The surface that the antibody Fv covered on ClpS, the ATP-dependent Clp protease adaptor from a Planctomycetota bacterium, was formed by two helical stretches, the end of a strand and the adjoining loops. It combined aliphatic side chains with acidic and other polar ones. All structures and changes in binding described here came from computation, and none was measured.

Target sequence: MAHHLSPGPRSMPPPDTVAIPKRERASQSQRHPGWRVVLFNDDVNAIEMVILALQKAASLSLEVAEMVAQEAHLEGSAVVKRGLNEEDAAIMCGNLKRYSRIPGLTPGVTAVPEIDD

Starting design: VH: EVQLVESGGGLVQPGGSLRLSCAASGFTFSSYNMNWVRQAPGKGLEWVANIRAYLGWTYYVDSVRGRFTISRDNAKNSLYLQMNSLRAEDTAVYYCARAIVEIGWFSSNFLEYWGQGTLVTVSS VL: DIQMTQSPSTLSASVGDRVTITCRASQSNSKYLAWYQQKPRKAPKLLIYKASTLQSGVPSRFSGSGSGTEFTLTISSLQPDDFATYYCQQEYLFRVTFGGGTKVEIK

Modelled complex:
């Protein structure tokens, strides 16, 4: 067999000739989606709509949505969810704004996607 | 002029029931969170319950949960408190109170306007 | 839930005195605290909300300050109309808690 269609089963090349470089291993560990959504307090939106939006956009229970809203109240901001990829975090931010607005009255909340260290 | 007028207070036996009403005028009733606050004779203020304007969510002080029901009828500009299984410690003046106007997220139950109160006495 | 400790419970003062009333919360609640004045047989009157914002029509001798767990109401120069009972109030998860009250009496 002249070509390498099926390398001999017992002829194993040393692993170190195709070993993943140390830099490549670090890159693989850094590919983990590590985005979070941060919600900001404001003076314009209705708290009921914020809690509803947290339940709907982030799939939070009522109790957790109330706690997130209360934390944003106390601290100015709160983490809504972690462990997202960038696209899902951005979609969640947009949905939080859309679901919390009252057309003609309130603009919807501000939330941002952030890399989660 | 904003007015809140409570009614329905009176003397009732322990275990009895009573329904308080609050007639509102001079503002767009459906836009405001509404509250009941009570004050036992010679004592401090105790918040009893609120009902939210937008979604109608209700919240109660622990001592009345399961016995009292707050409700509103926006078509009649009226707030209600149904009180069941009354106890001597429920004896108080009951005030209807309107929260400050909320366009903002976290300025919830600052009680800007109050009624005159209605006395509930629970005694044998 | 939040517990409110208001002090002192009674305070004797003279017209012209600077009066300070303190309210402590069992948990931090940012700036969402109100102060009320109540005279005998009358409904309470809102004085201050959001810790330091004067309600319309309230004299400027009233001021509020504080954040977190400790808040104060100050009357810079006590007037005869100011002899009353004062309550602090805050909210946690939509439930309201009042302090025990401070009665300001004439000395």
């Amino acid at each position: 067999m002249a070509h390498h269609l099926s390398p001999g089963p017992r002829s194993m090349p040393p692993p170190d000739t195709v070993a993943i470089p140390k830099r490549e291993r670090a890159s693989q560990s850094q590919r983990h989606p590590g985005w979070r959504v941060v919600l900001f307090n404001d003076d314009v939106n209705a708290i009921e709509m914020v809690i509803l939006a947290l339940q709907k956009a982030a799939s939070l229970s009522l109790e957790v949505a109330e706690m997130v809203a209360q934390e944003a109240h106390l601290e100015g901001s709160a983490v809504v969810k972690r462990g997202l990829n960038e696209e899902d975090a951005a979609i969640m931010c947009g949905n939080l704004k859309r679901y919390s607005r009252i057309p003609g009255l309130t603009p919807g909340v501000t939330a941002v996607p952030e890399i989660d260290d | 002029e904003v007015q809140l007028v409570e009614s329905g207070g009176g003397l009732v036996q322990p275990g009895g029931s009573l329904r308080l009403s609050c007639a509102a005028s001079g503002f767009t009733f459906s836009s405001y969170n509404m509250n009941w606050v009570r004050q036992a004779p010679g004592k401090g203020l105790e918040w009893v319950a609120n009902i939210r304007a937008y979604l109608g969510w209700t919240y109660y002080v622990d001592s009345v949960r399961g016995r009292f029901t707050i409700s509103r009828d926006n078509a009649k500009n009226s707030l209600y408190l149904q009180m069941n299984s009354l106890r001597a410690e429920d004896t108080a003046v009951y005030y209807c109170a309107r929260a400050i106007v909320e366009i903002g997220w976290f300025s919830s139950n600052f009680l800007e306007y109050w009624g005159q109160g209605t006395l509930v006495t629970v005694s044998s | 839930d939040i517990q409110m400790t208001q002090s002192p419970s009674t305070l004797s003062a003279s017209v012209g005195d600077r009066v300070t009333i303190t309210c402590r919360a069992s948990q931090s609640n940012s700036k969402y605290l109100a102060w009320y004045q109540q005279k005998p047989r009358k409904a309470p009157k809102l004085l201050i909300y959001k810790a330091s914002t004067l309600q319309s029509g309230v004299p400027s001798r009233f001021s509020g300050s504080g954040s977190g767990t400790e808040f104060t109401l100050t009357i810079s120069s006590l007037q005869p109309d100011d002899f009353a009972t004062y309550y602090c109030q805050q909210e946690y998860l939509f439930r309201v808690t009042f302090g025990g009250g401070t009665k300001v009496e004439i000395k």

Residues were numbered sequentially along each chain. Binder residues are marked HC (heavy chain) or LC (light chain), and unmarked residues belong to the target. In the starting model, CDR-H3 lay against both helices and the loop preceding the first, CDR-H2 gathered around Glu48, and the LC mainly met the stretch from Glu66 to Leu74.

The first trial put arginine in place of HC Trp57 and serine in place of HC Phe106, and binding was predicted to be better. The tryptophan, in CDR-H2, had rested against Glu48 and Ile51, whereas the arginine formed a hydrogen bond with Gln55. In CDR-H3, the phenylalanine had packed against Ile47, Ala69 and His73, while the serine only grazed Ile47 and His73. HC Trp105 also gained contact with Asn45, and LC Lys31 a hydrogen bond to the His73 backbone. New polar contacts may have outweighed the lost aromatic packing, although this trial could not separate the two mutations. Both were carried forward.

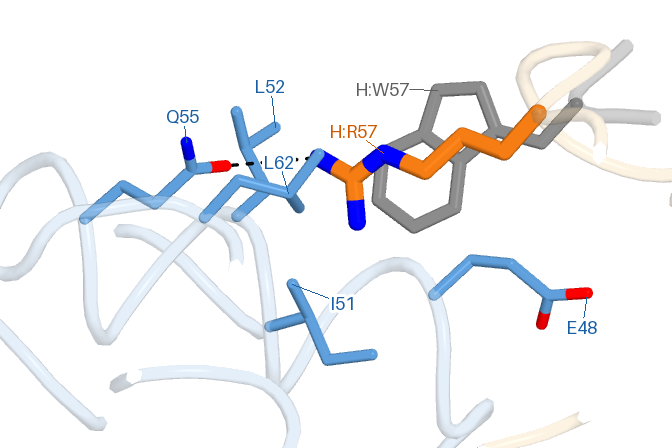
Arginine in place of HC Trp57 near Glu48, Ile51 and Gln55, with the old side chain gray, the new one orange and target residues blue. Dashes in these pictures mark polar contacts in a single prediction; the text counts only contacts that most of the models share.

With isoleucine in place of HC Leu55 and aspartate in place of HC Tyr59, both in CDR-H2, the Fv was expected to bind worse. The isoleucine kept the leucine's contact with Glu48 and added Leu52, but the aspartate found no stable partner where the tyrosine had hydrogen-bonded to Glu66. HC Tyr54 ceased to pack against Glu48, and LC Lys31 lost its hydrogen bond. A short carboxylate was probably ill suited to a position that had engaged a glutamate, though either mutation could have contributed. Neither was kept.

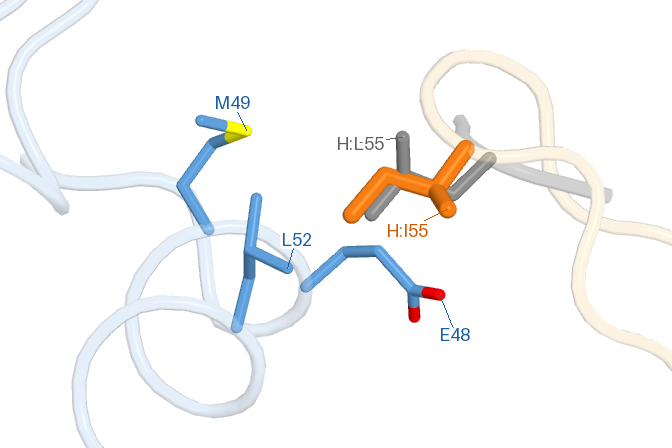
Isoleucine in place of HC Leu55, beside Glu48, Met49 and Leu52.

On computed assessment, serine in place of HC Gly104 with isoleucine in place of HC Trp105 seemed to hurt binding severely. The glycine had only skimmed the segment from Asp42 to Ile47. The tryptophan, its CDR-H3 neighbour, had been surrounded by residues including Leu39, Phe40, Ile47, Val50, Ala69 and His73, and had hydrogen-bonded to Asp42. The variant could not be placed reliably on the target, so its contacts were unknown. Isoleucine presumably could not fill the space left by the indole, and losing glycine may also have restricted the loop. The pair was discarded.

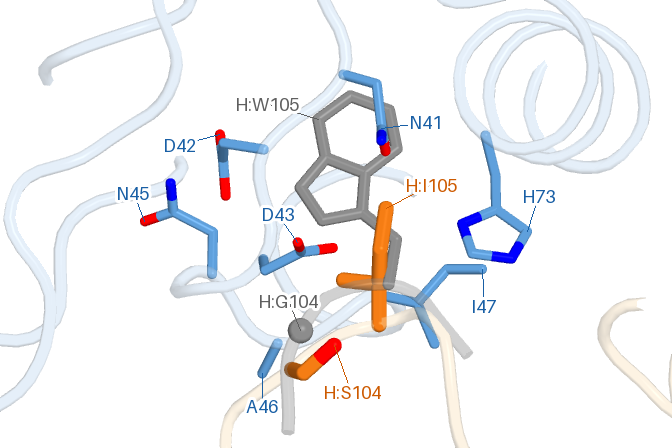
Serine in place of HC Gly104 and isoleucine in place of HC Trp105, with Asn41, Asp42, Ile47 and His73 among the target residues.

Applied to the best design so far, valine in place of HC Ile103 was about neutral for predicted binding. In this background the CDR-H3 isoleucine merely brushed Asp43, and the valine did the same. Removing one carbon from so peripheral a side chain apparently mattered little, and the isoleucine was retained.

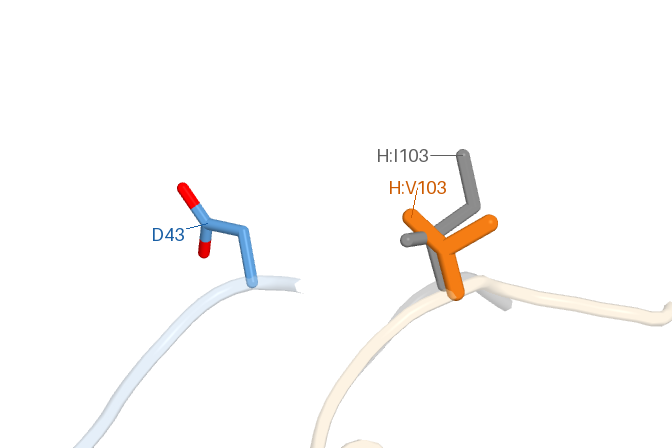
Valine in place of HC Ile103, near Asp43.

The binder bearing serine in place of HC Asn109 and methionine in place of LC Glu91 was predicted to engage ClpS more tightly than the best design so far. These positions, in CDR-H3 and CDR-L3 respectively, made no persistent contact with the target before or after. Elsewhere, HC Trp105 lost its contact with Asn45 and LC Lys31 its bond to His73, so the contacts did not explain the gain. An effect on loop conformation was possible, as was a benefit from removing negative charge opposite an acidic surface. Both mutations were adopted.

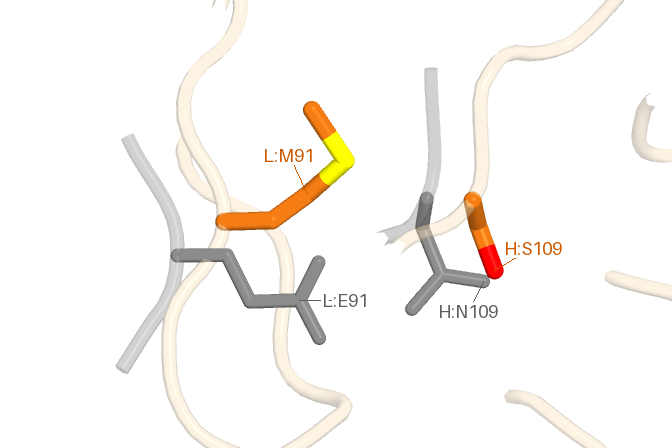
Methionine in place of LC Glu91 and serine in place of HC Asn109, with no target residue near enough to be drawn.

With phenylalanine in place of LC Tyr32, modelling indicated that binding was likely to be poorer. The CDR-L1 ring still lay against His73 and Leu74, but the hydrogen bond to His73 disappeared with the hydroxyl group. HC Ser107 also lost a hydrogen bond to Gln70, while HC Arg57 gained contact with Leu62. Aromatic packing alone thus appeared insufficient at this polar edge, and the tyrosine stayed.

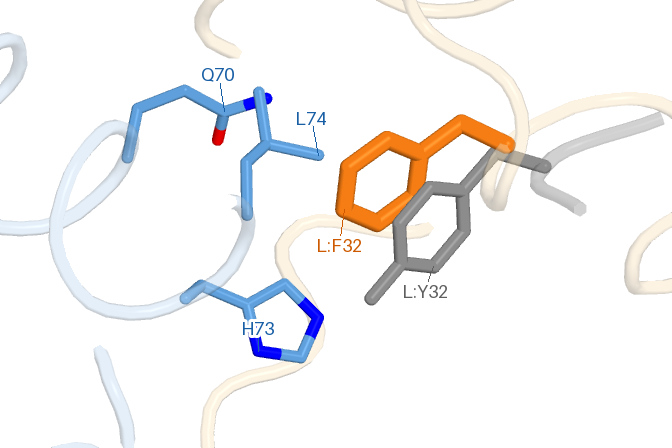
Phenylalanine in place of LC Tyr32, alongside Gln70, His73 and Leu74.

Given asparagine in place of HC Tyr54 and valine in place of HC Trp105, the Fv was expected to bind far worse. The CDR-H2 tyrosine had leaned on Glu48, and the tryptophan had occupied its largely hydrophobic site while bonding to Asp42. No dependable arrangement of the new complex emerged, and both mutations were dropped. The resemblance to the third trial suggested that a smaller, branched side chain could not stand in for the indole, although neither trial changed the tryptophan alone.

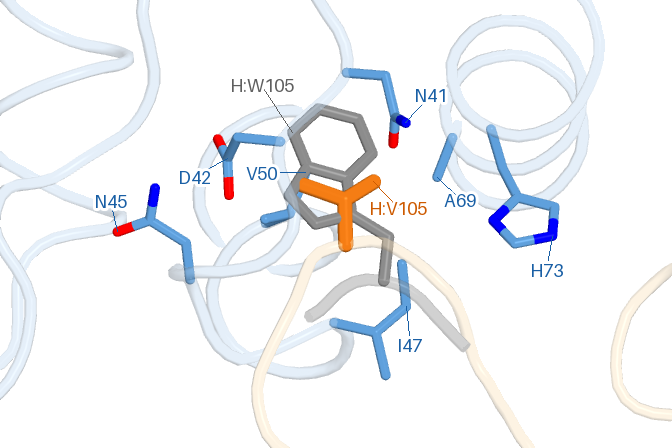
Valine in place of HC Trp105, among target residues including Asp42, Ile47, Val50, Ala69 and His73.

In the prediction, phenylalanine in place of HC Arg57 seemed to hurt binding. The hydrogen bond to Gln55 gave way to packing against Glu48, a contact that the original tryptophan had also made. A phenyl ring has neither hydrogen-bond donors nor a charge to complement the acidic target, which may explain the decline. Arginine was kept.

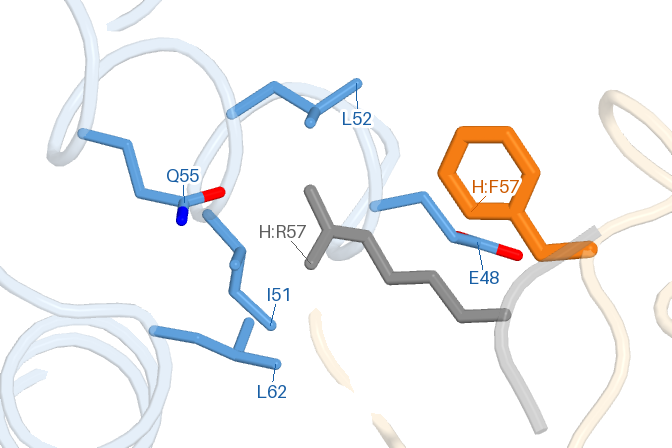
Phenylalanine in place of HC Arg57, with Glu48, Ile51, Leu52, Gln55 and Leu62.

Applied together, serine in place of HC Arg57 and alanine in place of HC Ser106 strongly disfavored modelled binding. The new serine had no lasting contact with the target, probably being too short to reach Gln55. The alanine kept a faint contact with His73 but not with Ile47. HC Tyr54 also lost its packing against Glu48, and HC Ser107 its bond to Gln70. The cost could not be divided between the mutations, and neither was retained.

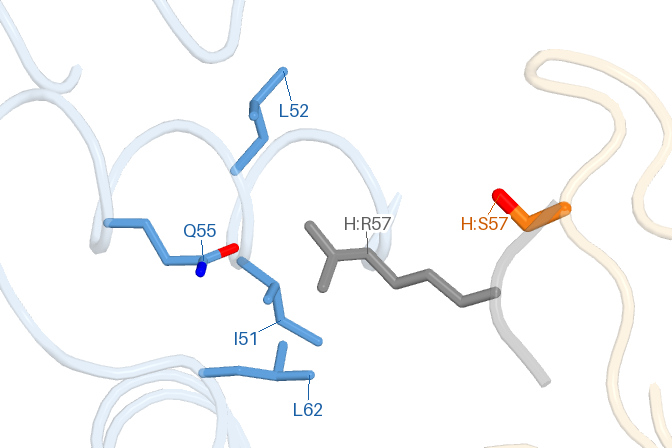
Serine in place of HC Arg57, shown with Ile51, Leu52, Gln55 and Leu62.

The binder bearing lysine in place of HC Arg57 was predicted to engage the target far less tightly than the best design so far. Lysine preserved the positive charge, yet it lost the hydrogen bond to Gln55 and only grazed Leu62. Charge alone therefore seemed inadequate, particularly as neutral phenylalanine had cost less. The reach and hydrogen-bonding geometry of the guanidinium group offered the likeliest explanation for the advantage of arginine, which remained.

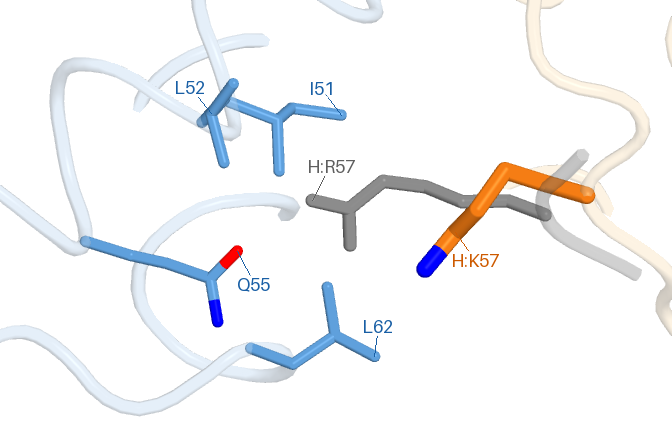
Lysine in place of HC Arg57, shown with Ile51, Leu52, Gln55 and Leu62.

With isoleucine in place of HC Arg52 and leucine in place of LC Tyr32, binding was predicted to be much poorer. The CDR-H2 isoleucine still packed against Glu48 but could not reproduce the arginine's salt bridge. The leucine made only slight contact with Gln70 and His73, giving up the tyrosine's hydrogen bond and packing, and HC Ser107 lost its bond to Gln70. Polar contacts had gone from both chains, which plausibly accounted for the size of the loss. The pair was rejected.

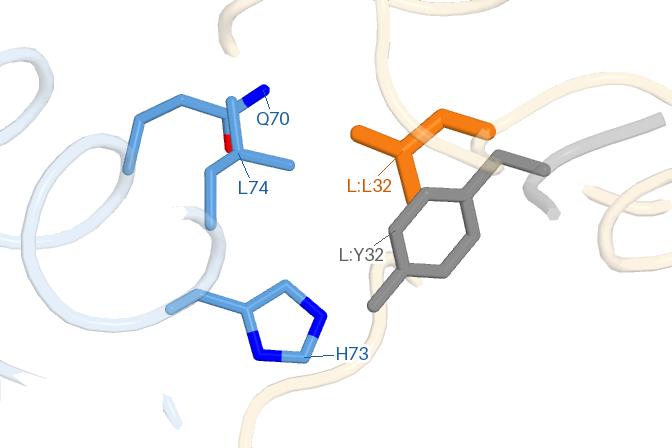
Leucine in place of LC Tyr32, near Gln70, His73 and Leu74.

Given tryptophan in place of HC Arg52 and glycine in place of HC Leu55, the Fv was expected to bind far worse. Both original side chains had lain against Glu48, with the arginine also pairing with its charge. The variant's position on ClpS was too uncertain for contacts to be assigned. A bulky neutral ring and a missing side chain may together have disrupted the fit of CDR-H2 around the glutamate, and neither was carried forward.

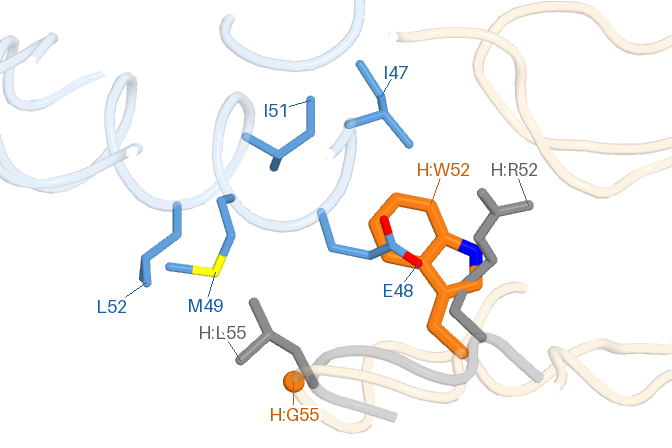
Tryptophan in place of HC Arg52 and glycine in place of HC Leu55, with Ile47, Glu48, Met49, Ile51 and Leu52.

Assessed on its own, isoleucine in place of HC Leu55 seemed to hurt predicted binding greatly. As in the second trial, it kept contact with Glu48 and added Leu52, while HC Tyr54 lost its packing against Glu48. This time HC Arg57 also gained contact with Leu62. Branching next to the backbone may have disturbed the neighbouring tyrosine enough to outweigh the added contacts, and leucine was retained.

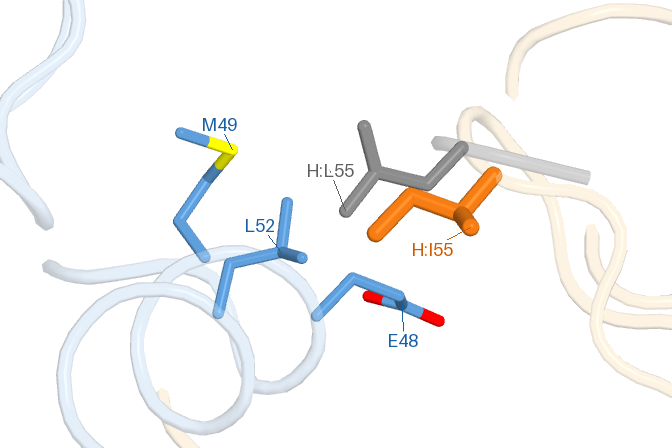
Isoleucine in place of HC Leu55, with Glu48, Met49 and Leu52.

Applied to the best design so far, arginine in place of HC Ala53 favored computed binding. The CDR-H2 alanine had made no consistent contact, and the arginine only just reached Glu48. HC Ser107 lost its bond to Gln70 and LC Tyr32 its packing against His73, so direct contacts gave little account of the improvement. Longer-range attraction to the glutamate was one possible cause. The mutation was kept.

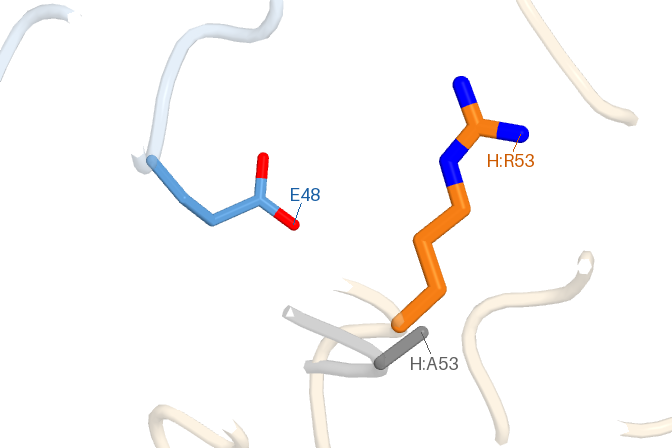
Arginine in place of HC Ala53, near Glu48.

This last variant was the best overall, carrying HC Arg53, HC Arg57, HC Ser106, HC Ser109 and LC Met91. Its interface was modelled with confidence, and its predicted binding was far better than that of the starting design.

Final design: VH: EVQLVESGGGLVQPGGSLRLSCAASGFTFSSYNMNWVRQAPGKGLEWVANIRRYLGRTYYVDSVRGRFTISRDNAKNSLYLQMNSLRAEDTAVYYCARAIVEIGWSSSSFLEYWGQGTLVTVSS VL: DIQMTQSPSTLSASVGDRVTITCRASQSNSKYLAWYQQKPRKAPKLLIYKASTLQSGVPSRFSGSGSGTEFTLTISSLQPDDFATYYCQQMYLFRVTFGGGTKVEIK

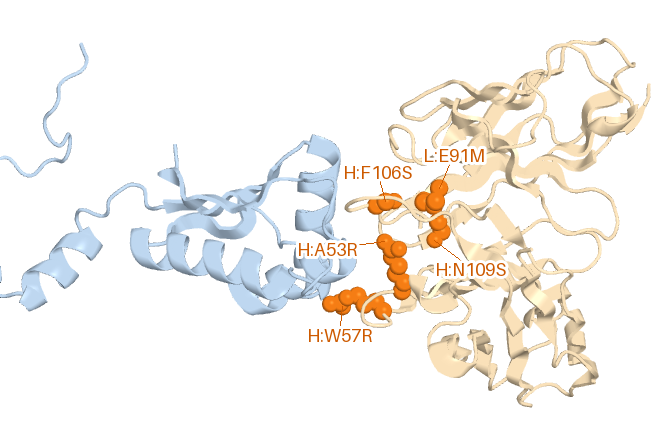
The whole final complex, with ClpS pale blue, the Fv pale orange and the side chains that differ from the start as orange spheres.

Taken together, the predictions favored an interface centred on HC Trp105, whose large ring sat among Leu39, Ile47, Val50 and Ala69, with a hydrogen bond to Asp42. Around Glu48 they favored the salt bridge of HC Arg52, a second arginine at HC position 53, and packing by HC Tyr54 and HC Leu55, although the evidence for HC Trp105, HC Arg52 and HC Tyr54 came only from paired mutations. Toward the edges they preferred side chains able to form specific hydrogen bonds: HC Arg57 to Gln55, LC Tyr32 to His73 and, less certainly, HC Tyr59 to Glu66. LC Leu93 and LC Phe94 supplied further packing but were never varied. The predictions argued against small aliphatic replacements for the central tryptophan, the removal of these polar groups, and the assumption that a conservative exchange, such as lysine in place of HC Arg57 or isoleucine in place of HC Leu55, would be harmless.